Interviewer: A tyrosine on a strand of bacterial thymidylate synthase, our target, meets both the framework and the long binding loop of a nanobody.

The target sequence is: MAAPNVSRALMITSVVVAAPDQVSADLAGEAVVLSLQTGKYYGLAQVAARIWELLKTPTRVAAIRDTIVQQFEVEPERCERDLLRFLHQLADQGLIEIRDGIDP

The starting nanobody is: QLQLVESGGGLVQAGGSLRLSCTASGRTGDAGWFRQGPGKEREFVASISGSGGSTYYADSVKGRFTISRDNAKNTLYLQMNSLKSEDTAVYYCAKIVIKILGSLGFHEIIADVWGKGTRVTVSS

Structure prediction before any mutation:
């Protein structure tokens, strides 16, 4: 039986974090992730590896966007669209959790 | 059918070195080394592109292990230096297939063909 969710929509205001039961290895801006849930290995290059590092703690998507815009000098609106798309792709593989309503 | 045969495993003292070889019956393209320690899941160690131009290492072995290949001999190598007891495992060579999953280089690493493994034991 699934627990109730406040929201599953991935938005710029969402908080995201890497799903539990994963082991990752980093090398010079690259990352390899093993999902212990599925036994699958994933590769993440360059920008994606940096995003993954930020996902190791619960983080607002907007904060990730701002960090990537600054570090890679990319246009903010394009970065936001690409980031949301990428995060959705991670969610499809069960690699992240989307947490809505992180209220004080 | 592509076959992969690992060799070079054995018993070695902590701080020592060992070189593993993986001989393939044909071209592998992308390939890598994985290991499974006692009571642990099989984990990624290192990978190398078909050309040899790109290499990747798990953090636990970075700076100590070097993957390389000799395509004329269809052979992959793993040079393991400064060995630790935590490196004790069965080491597997694998042919890797990359499945694109999305943007920003997000992909799945699929071990398409596995070798039978070679045991490495690091003693203190």
């Amino acid at each position: 039986m699934a627990a109730p969710n406040v929201s599953r929509a991935l938005m710029i205001t969402s908080v995201v974090v890497a799903a539990p039961d994963q082991v990752s290895a980093d090398l010079a801006g690259e990352a390899v992730v093993l999902s212990l849930q599925t036994g699958k290995y994933y590769g993440l290059a360059q920008v994606a590896a940096r995003i993954w590092e930020l996902l190791k703690t619960p983080t607002r998507v907007a904060a990730i966007r701002d960090t990537i815009v600054q570090q890679f000098e990319v246009e903010p609106e394009r970065c936001e669209r690409d980031l949301l798309r990428f995060l959705h792709q991670l969610a499809d593989q069960g690699l992240i959790e989307i947490r809505d309503g992180i209220d004080p | 059918q592509l076959q992969l045969v690992e060799s070079g495993g054995g018993l070695v003292q902590a701080g020592g070195s060992l070189r593993l070889s993986c001989t393939a019956s044909g071209r592998t393209g992308d390939a890598g080394w994985f290991r499974q320690g006692p009571g642990k899941e099989r984990e990624f160690v290192a990978s190398i592109s078909g050309s040899g131009g790109s290499t990747y290492y798990a953090d636990s072995v970075k700076g100590r292990f070097t993957i390389s290949r000799d395509n004329a001999k269809n052979t992959l190598y793993l040079q393991m230096n400064s060995l630790k007891s935590e490196d004790t495992a069965v080491y597997y060579c694998a042919k890797i297939v990359i499945k694109i999953l999305g943007s920003l280089g997000f992909h799945e690493i699929i071990a398409d063909v596995w070798g039978k493994g070679t045991r490495v034991t690091v003693s203190s």

How do they fit together?

Designer: With each chain numbered sequentially, without antibody conventions, that residue is target Tyr41. The nanobody's long loop, CDR3, runs along its strand and reaches a helix bearing target Phe86, Gln89 and Gln93. Every structure and binding verdict here is a prediction from a modeled interface, not a measurement.

Interviewer: Taking that nanobody as the baseline, what about changing its histidine 107 to aspartate?

Designer: The mutant is a far poorer predicted binder. In CDR3, His107 rests against target Gly43 and hydrogen-bonds to its backbone. Aspartate yields no reliable pose, perhaps because a negative charge sits badly beside backbone carbonyls.

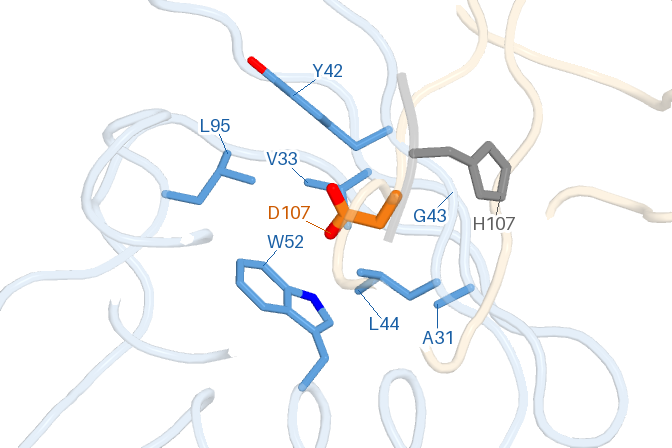
Histidine 107 (gray) to aspartate (orange), overlaid on the baseline pose, with target residues including Tyr42, Gly43 and Leu44 in blue. The close-ups each come from a single predicted structure, whose polar contacts are dashed; the description keeps to bonds found in a majority of the models.

Interviewer: And serine 103 to aspartate, in the same loop?

Designer: Predicted binding is essentially unchanged, so serine stays. Aspartate keeps the backbone hydrogen bond to target Gln89 but exchanges serine's side-chain bond for a salt bridge to target Arg85. Gain and loss may cancel.

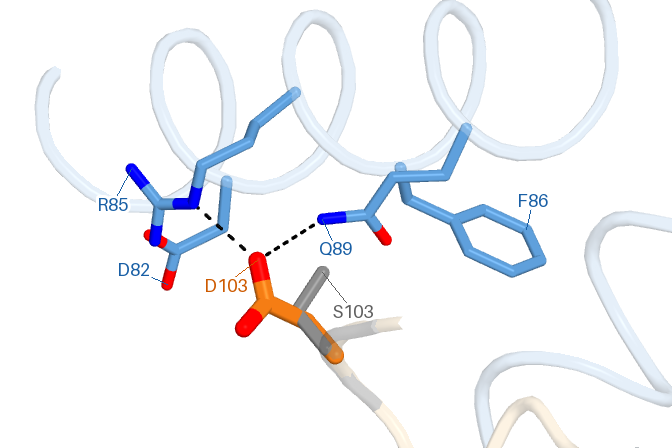
Serine 103 to aspartate, near target Arg85 and Gln89.

Interviewer: What does isoleucine 109 to tryptophan do?

Designer: It is computed to be highly unfavorable. Binder Ile109 pairs its backbone with target Tyr41 and nestles against target Val32, Tyr41, Tyr42 and Gly43. The mutant cannot be placed with confidence; its rings may be too bulky here.

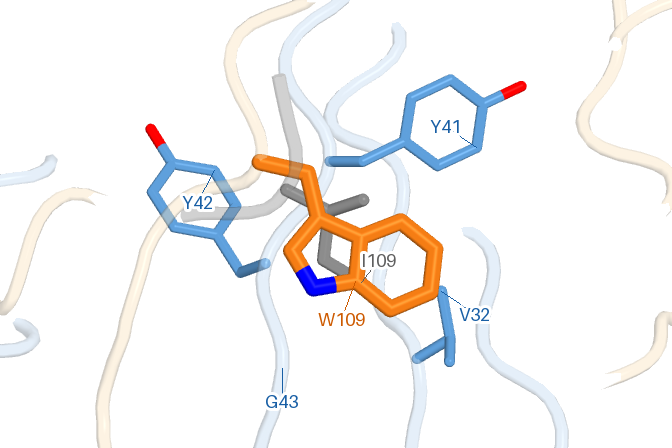
Isoleucine 109 to tryptophan, with target Val32, Tyr41, Tyr42 and Gly43.

Interviewer: Over in the CDR2 region, tyrosine 56 to histidine?

Designer: Predicted binding is stronger, and this becomes the baseline. Tyrosine simply lies against target Glu30, whereas histidine hydrogen-bonds to it and touches target Leu27. The smaller polar ring seems better placed to engage the carboxylate.

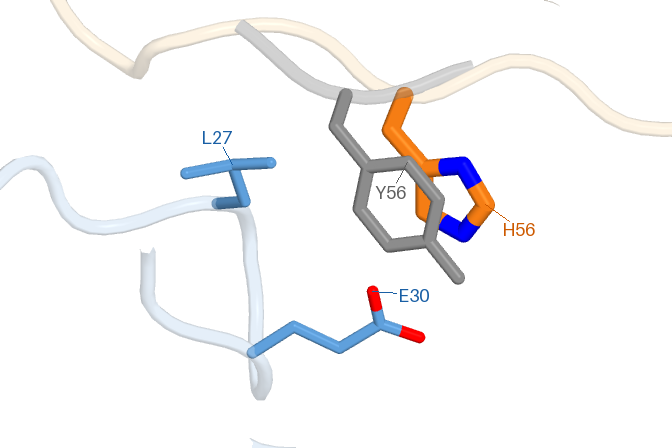
Tyrosine 56 to histidine, beside target Leu27 and Glu30.

Interviewer: Back in CDR3, alanine 111 to isoleucine?

Designer: That makes a much better predicted binder, and the change is kept. Alanine has no consistent contact, while isoleucine reaches target Tyr41, plausibly covering more of its ring with nonpolar surface. Binder Glu41 also gains contact with target Leu34.

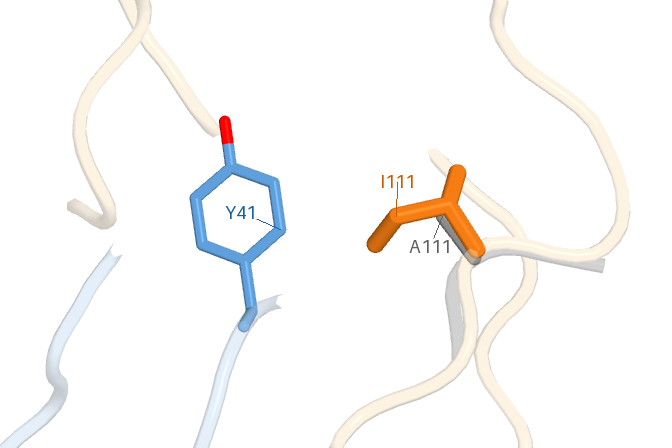
Alanine 111 to isoleucine, beside target Tyr41.

Interviewer: How does leucine 104 to asparagine fare?

Designer: It is computed to be neutral, so leucine remains. Leucine touches target Val47 and Phe86. Asparagine keeps only the Phe86 packing but adds a backbone hydrogen bond with target Ala48, which may offset the lost hydrophobic contact.

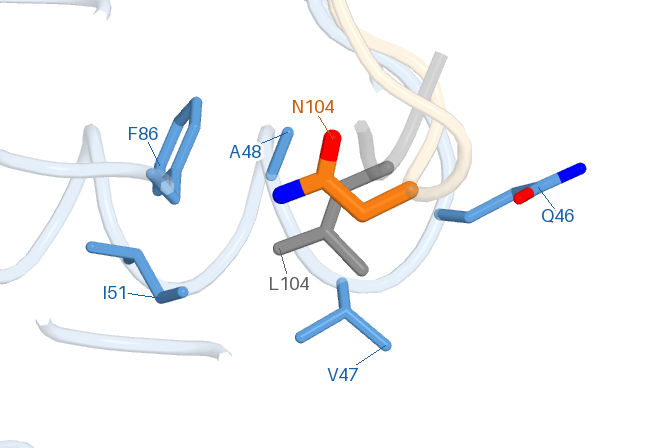
Leucine 104 to asparagine, near target Val47, Ala48 and Phe86.

Interviewer: And leucine 101 to glutamine?

Designer: Predicted binding is much weaker. This loop leucine leans on target Tyr42 and Gln93, while glutamine only grazes target Gln89. Binder Glu41 also loses target Leu34. A nonpolar side chain probably suits the Tyr42 ring better than an amide does.

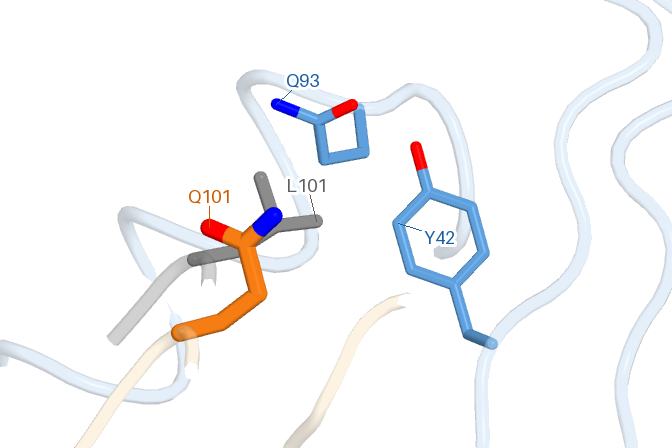
Leucine 101 to glutamine, with target Tyr42 and Gln93.

Interviewer: What happens with serine 103 to tryptophan?

Designer: The result is a poorer predicted binder. Tryptophan gives up the hydrogen bonds to target Gln89 and settles against target Val74, Arg78 and Asp82, hydrogen-bonding to the last. Binder Leu104 gains backbone bonds, but binder Phe106 loses target Gln93, and some framework contacts go too. Accommodating the large ring may shift the nanobody.

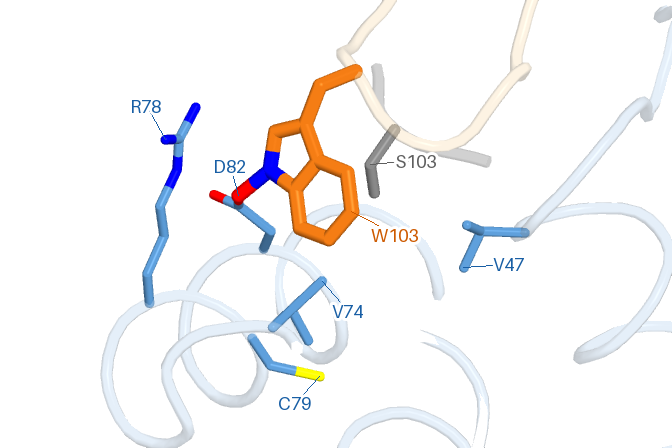
Serine 103 to tryptophan, with the baseline overlaid on the mutant's pose, near target Val74, Arg78 and Asp82.

Interviewer: What about isoleucine 109 to alanine?

Designer: Predicted binding is far weaker, and no trustworthy pose emerges. A methyl group presumably cannot fill the space isoleucine occupies against target Val32, Tyr41 and Tyr42. Together with tryptophan, this suggests that size must match closely.

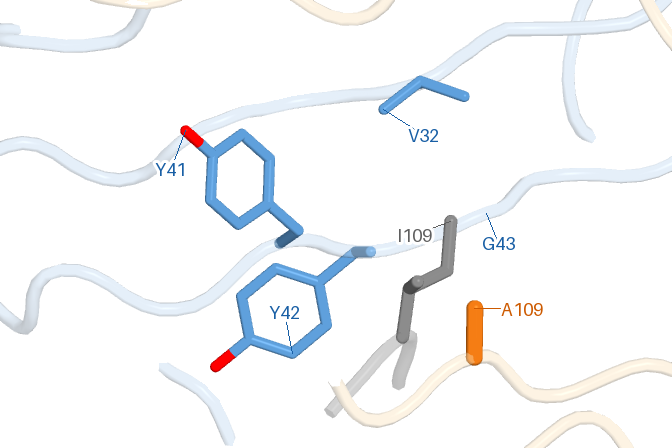
Isoleucine 109 to alanine, overlaid on the baseline pose, with target Val32, Tyr41 and Tyr42.

Interviewer: Next door, glutamate 108 to tryptophan?

Designer: This change is computed to be very unfavorable. Glutamate lies against target Lys40, while the mutant's placement is uncertain. Losing a negative charge near lysine could matter, as could bulk, but that modest contact doesn't explain so large an effect.

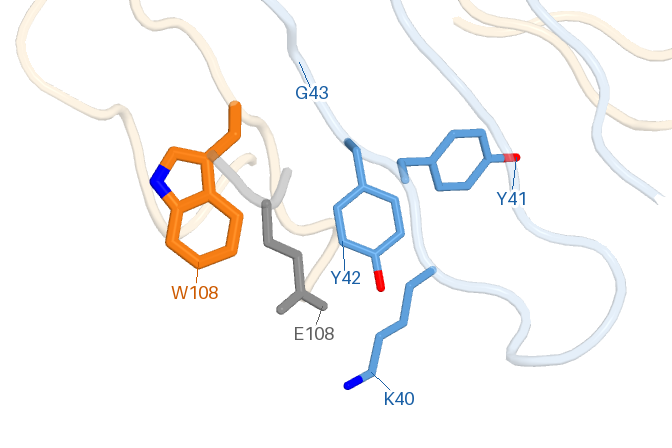
Glutamate 108 to tryptophan, overlaid on the baseline pose, near target Lys40 and Tyr42.

Interviewer: And phenylalanine 106 to asparagine?

Designer: It gives a much poorer predicted binder. The phenyl ring sits between strand and helix, among target Tyr42, Leu44, Phe86, Gln89, Leu90, Gln93 and Leu95. Asparagine produces no convincing pose, probably being too small and polar for this largely hydrophobic pocket.

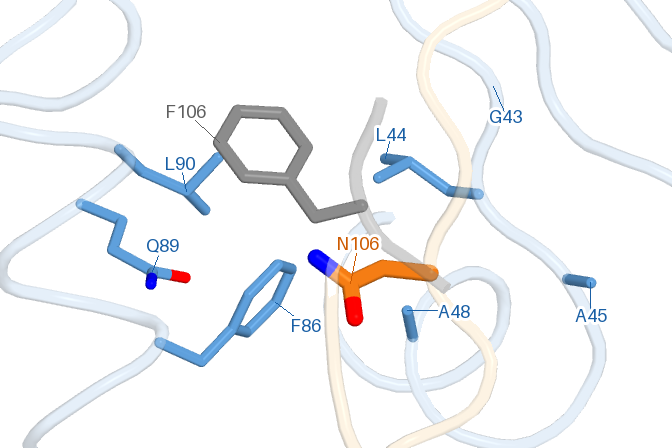
Phenylalanine 106 to asparagine, among target Leu44, Phe86, Gln89 and Leu90.

Interviewer: How about leucine 104 to isoleucine?

Designer: Predicted binding holds level, and the baseline stands. Isoleucine retains target Val47 and Phe86, adding packing and a backbone bond with target Ala48. Binder Gly105 gains a backbone bond with target Ala45, while binder Glu108 loses target Lys40. Extra contacts alone don't guarantee a better prediction.

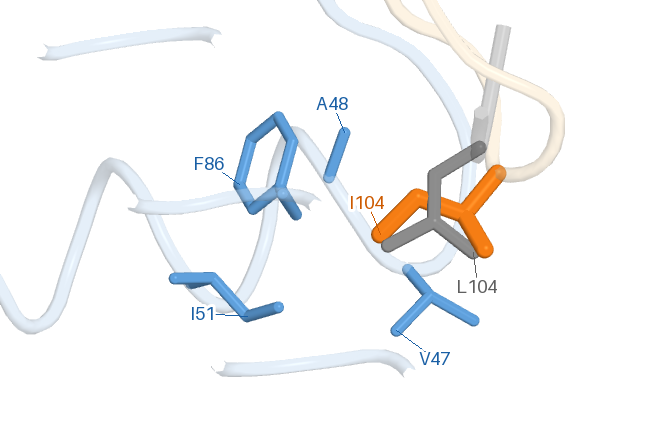
Leucine 104 to isoleucine, near target Val47, Ala48 and Phe86.

Interviewer: What does isoleucine 109 to tryptophan do now, with His56 and Ile111 in the binder?

Designer: Again it is computed to be highly unfavorable. This time there is a pose: tryptophan keeps target Val32 and Tyr41, including the backbone bond, but loses target Tyr42. Despite some gains elsewhere, binder Glu41 loses target Leu34, and binder Asp59 loses contacts with target Asp26. The bulk seems to disturb the wider fit.

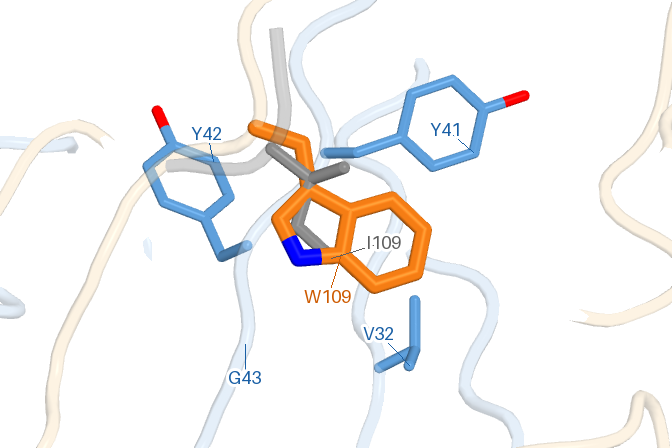
Isoleucine 109 to tryptophan, beside target Val32, Tyr41 and Tyr42.

Interviewer: And glycine 102 to serine?

Designer: That is computed to be favorable and joins the baseline. Glycine only brushes target Gln89, and serine just skims target Phe86 and Gln89. Nearby, however, backbone hydrogen bonds form from binder Leu104 to target Val47 and Ala48, and from binder Gly105 to target Ala45. Less flexible than glycine, serine may steady that loop shape, although binder His107 loses its side-chain bond to target Gly43 and binder Glu108 leaves target Lys40.

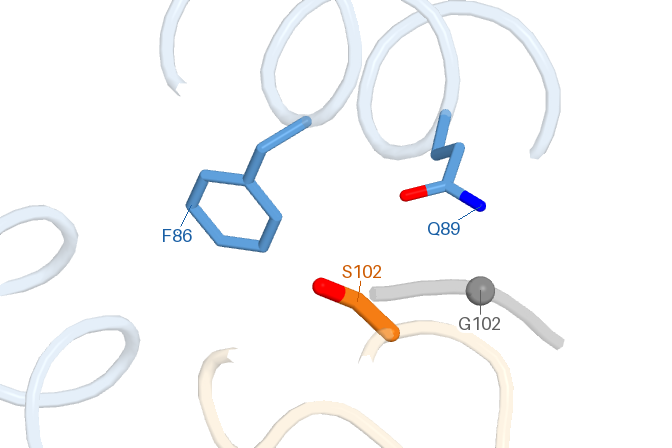
Glycine 102 to serine, near target Phe86 and Gln89.

Interviewer: On this baseline, what about phenylalanine 106 to asparagine?

Designer: Once more, predicted binding is far weaker. Phenylalanine occupies the same pocket, and asparagine again leaves the pose unresolved. The neighboring backbone bonds apparently cannot make up for the ring.

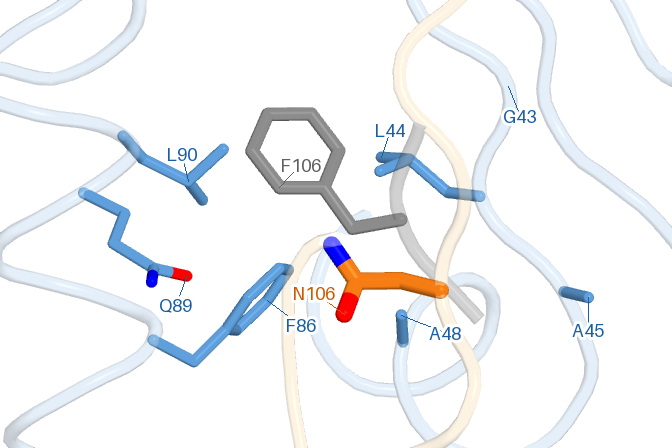
Phenylalanine 106 to asparagine, with target Leu44, Phe86 and Leu90.

Interviewer: And leucine 104 to lysine?

Designer: This mutant is a far poorer predicted binder. Lysine forms a salt bridge with target Asp82 but gives up the packing against target Val47 and Phe86 and the backbone bonds to target Val47 and Ala48. Since asparagine is tolerated on an earlier baseline, polarity alone is an unlikely cause; the long, charged side chain may draw the loop out of place.

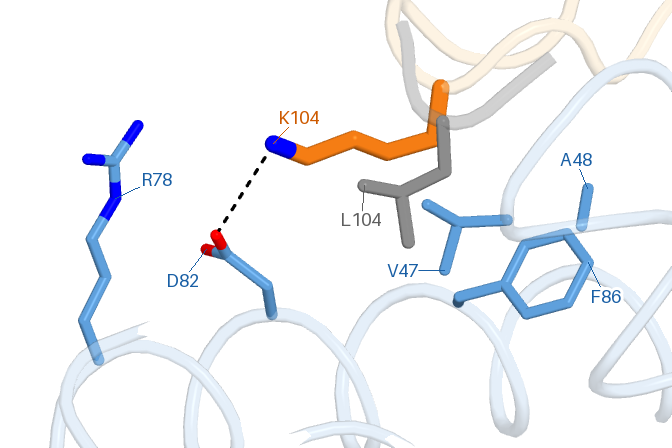
Leucine 104 to lysine, with target Val47, Ala48, Asp82 and Phe86.

Interviewer: Which design comes out best overall?

Designer: The one combining tyrosine 56 to histidine, alanine 111 to isoleucine and glycine 102 to serine. It is a much better predicted binder than the start, with a confidently modeled interface. Binder His56 shows no steady contact in that complex, so its lasting role is uncertain.

Its sequence is: QLQLVESGGGLVQAGGSLRLSCTASGRTGDAGWFRQGPGKEREFVASISGSGGSTHYADSVKGRFTISRDNAKNTLYLQMNSLKSEDTAVYYCAKIVIKILSSLGFHEIIIDVWGKGTRVTVSS

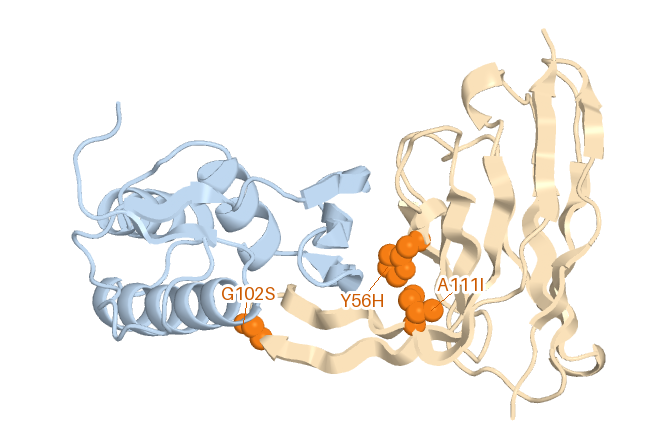
The whole final complex, with the target pale blue, the binder pale orange and the side chains that differ from the start as orange spheres.

Interviewer: So what does this target want from a binder?

Designer: The predictions favor a loop that hydrogen-bonds backbone to backbone with target Tyr41, Gly43, Ala45, Val47 and Ala48, anchored by well-fitted nonpolar side chains. On the binder, that means Phe106 in the pocket between strand and helix, Leu101 against target Tyr42, and Ile109 and Ile111 against target Tyr41. They also favor keeping binder His107 and Glu108, with serine at 102 and histidine at 56.

Binder position 103 accepts serine or aspartate, and 104 accepts leucine, isoleucine or asparagine. The predictions argue against polar amides at 101 and 106, alanine at 109, tryptophan at 103, 108 or 109, aspartate at 107, and lysine at 104, even with its new salt bridge.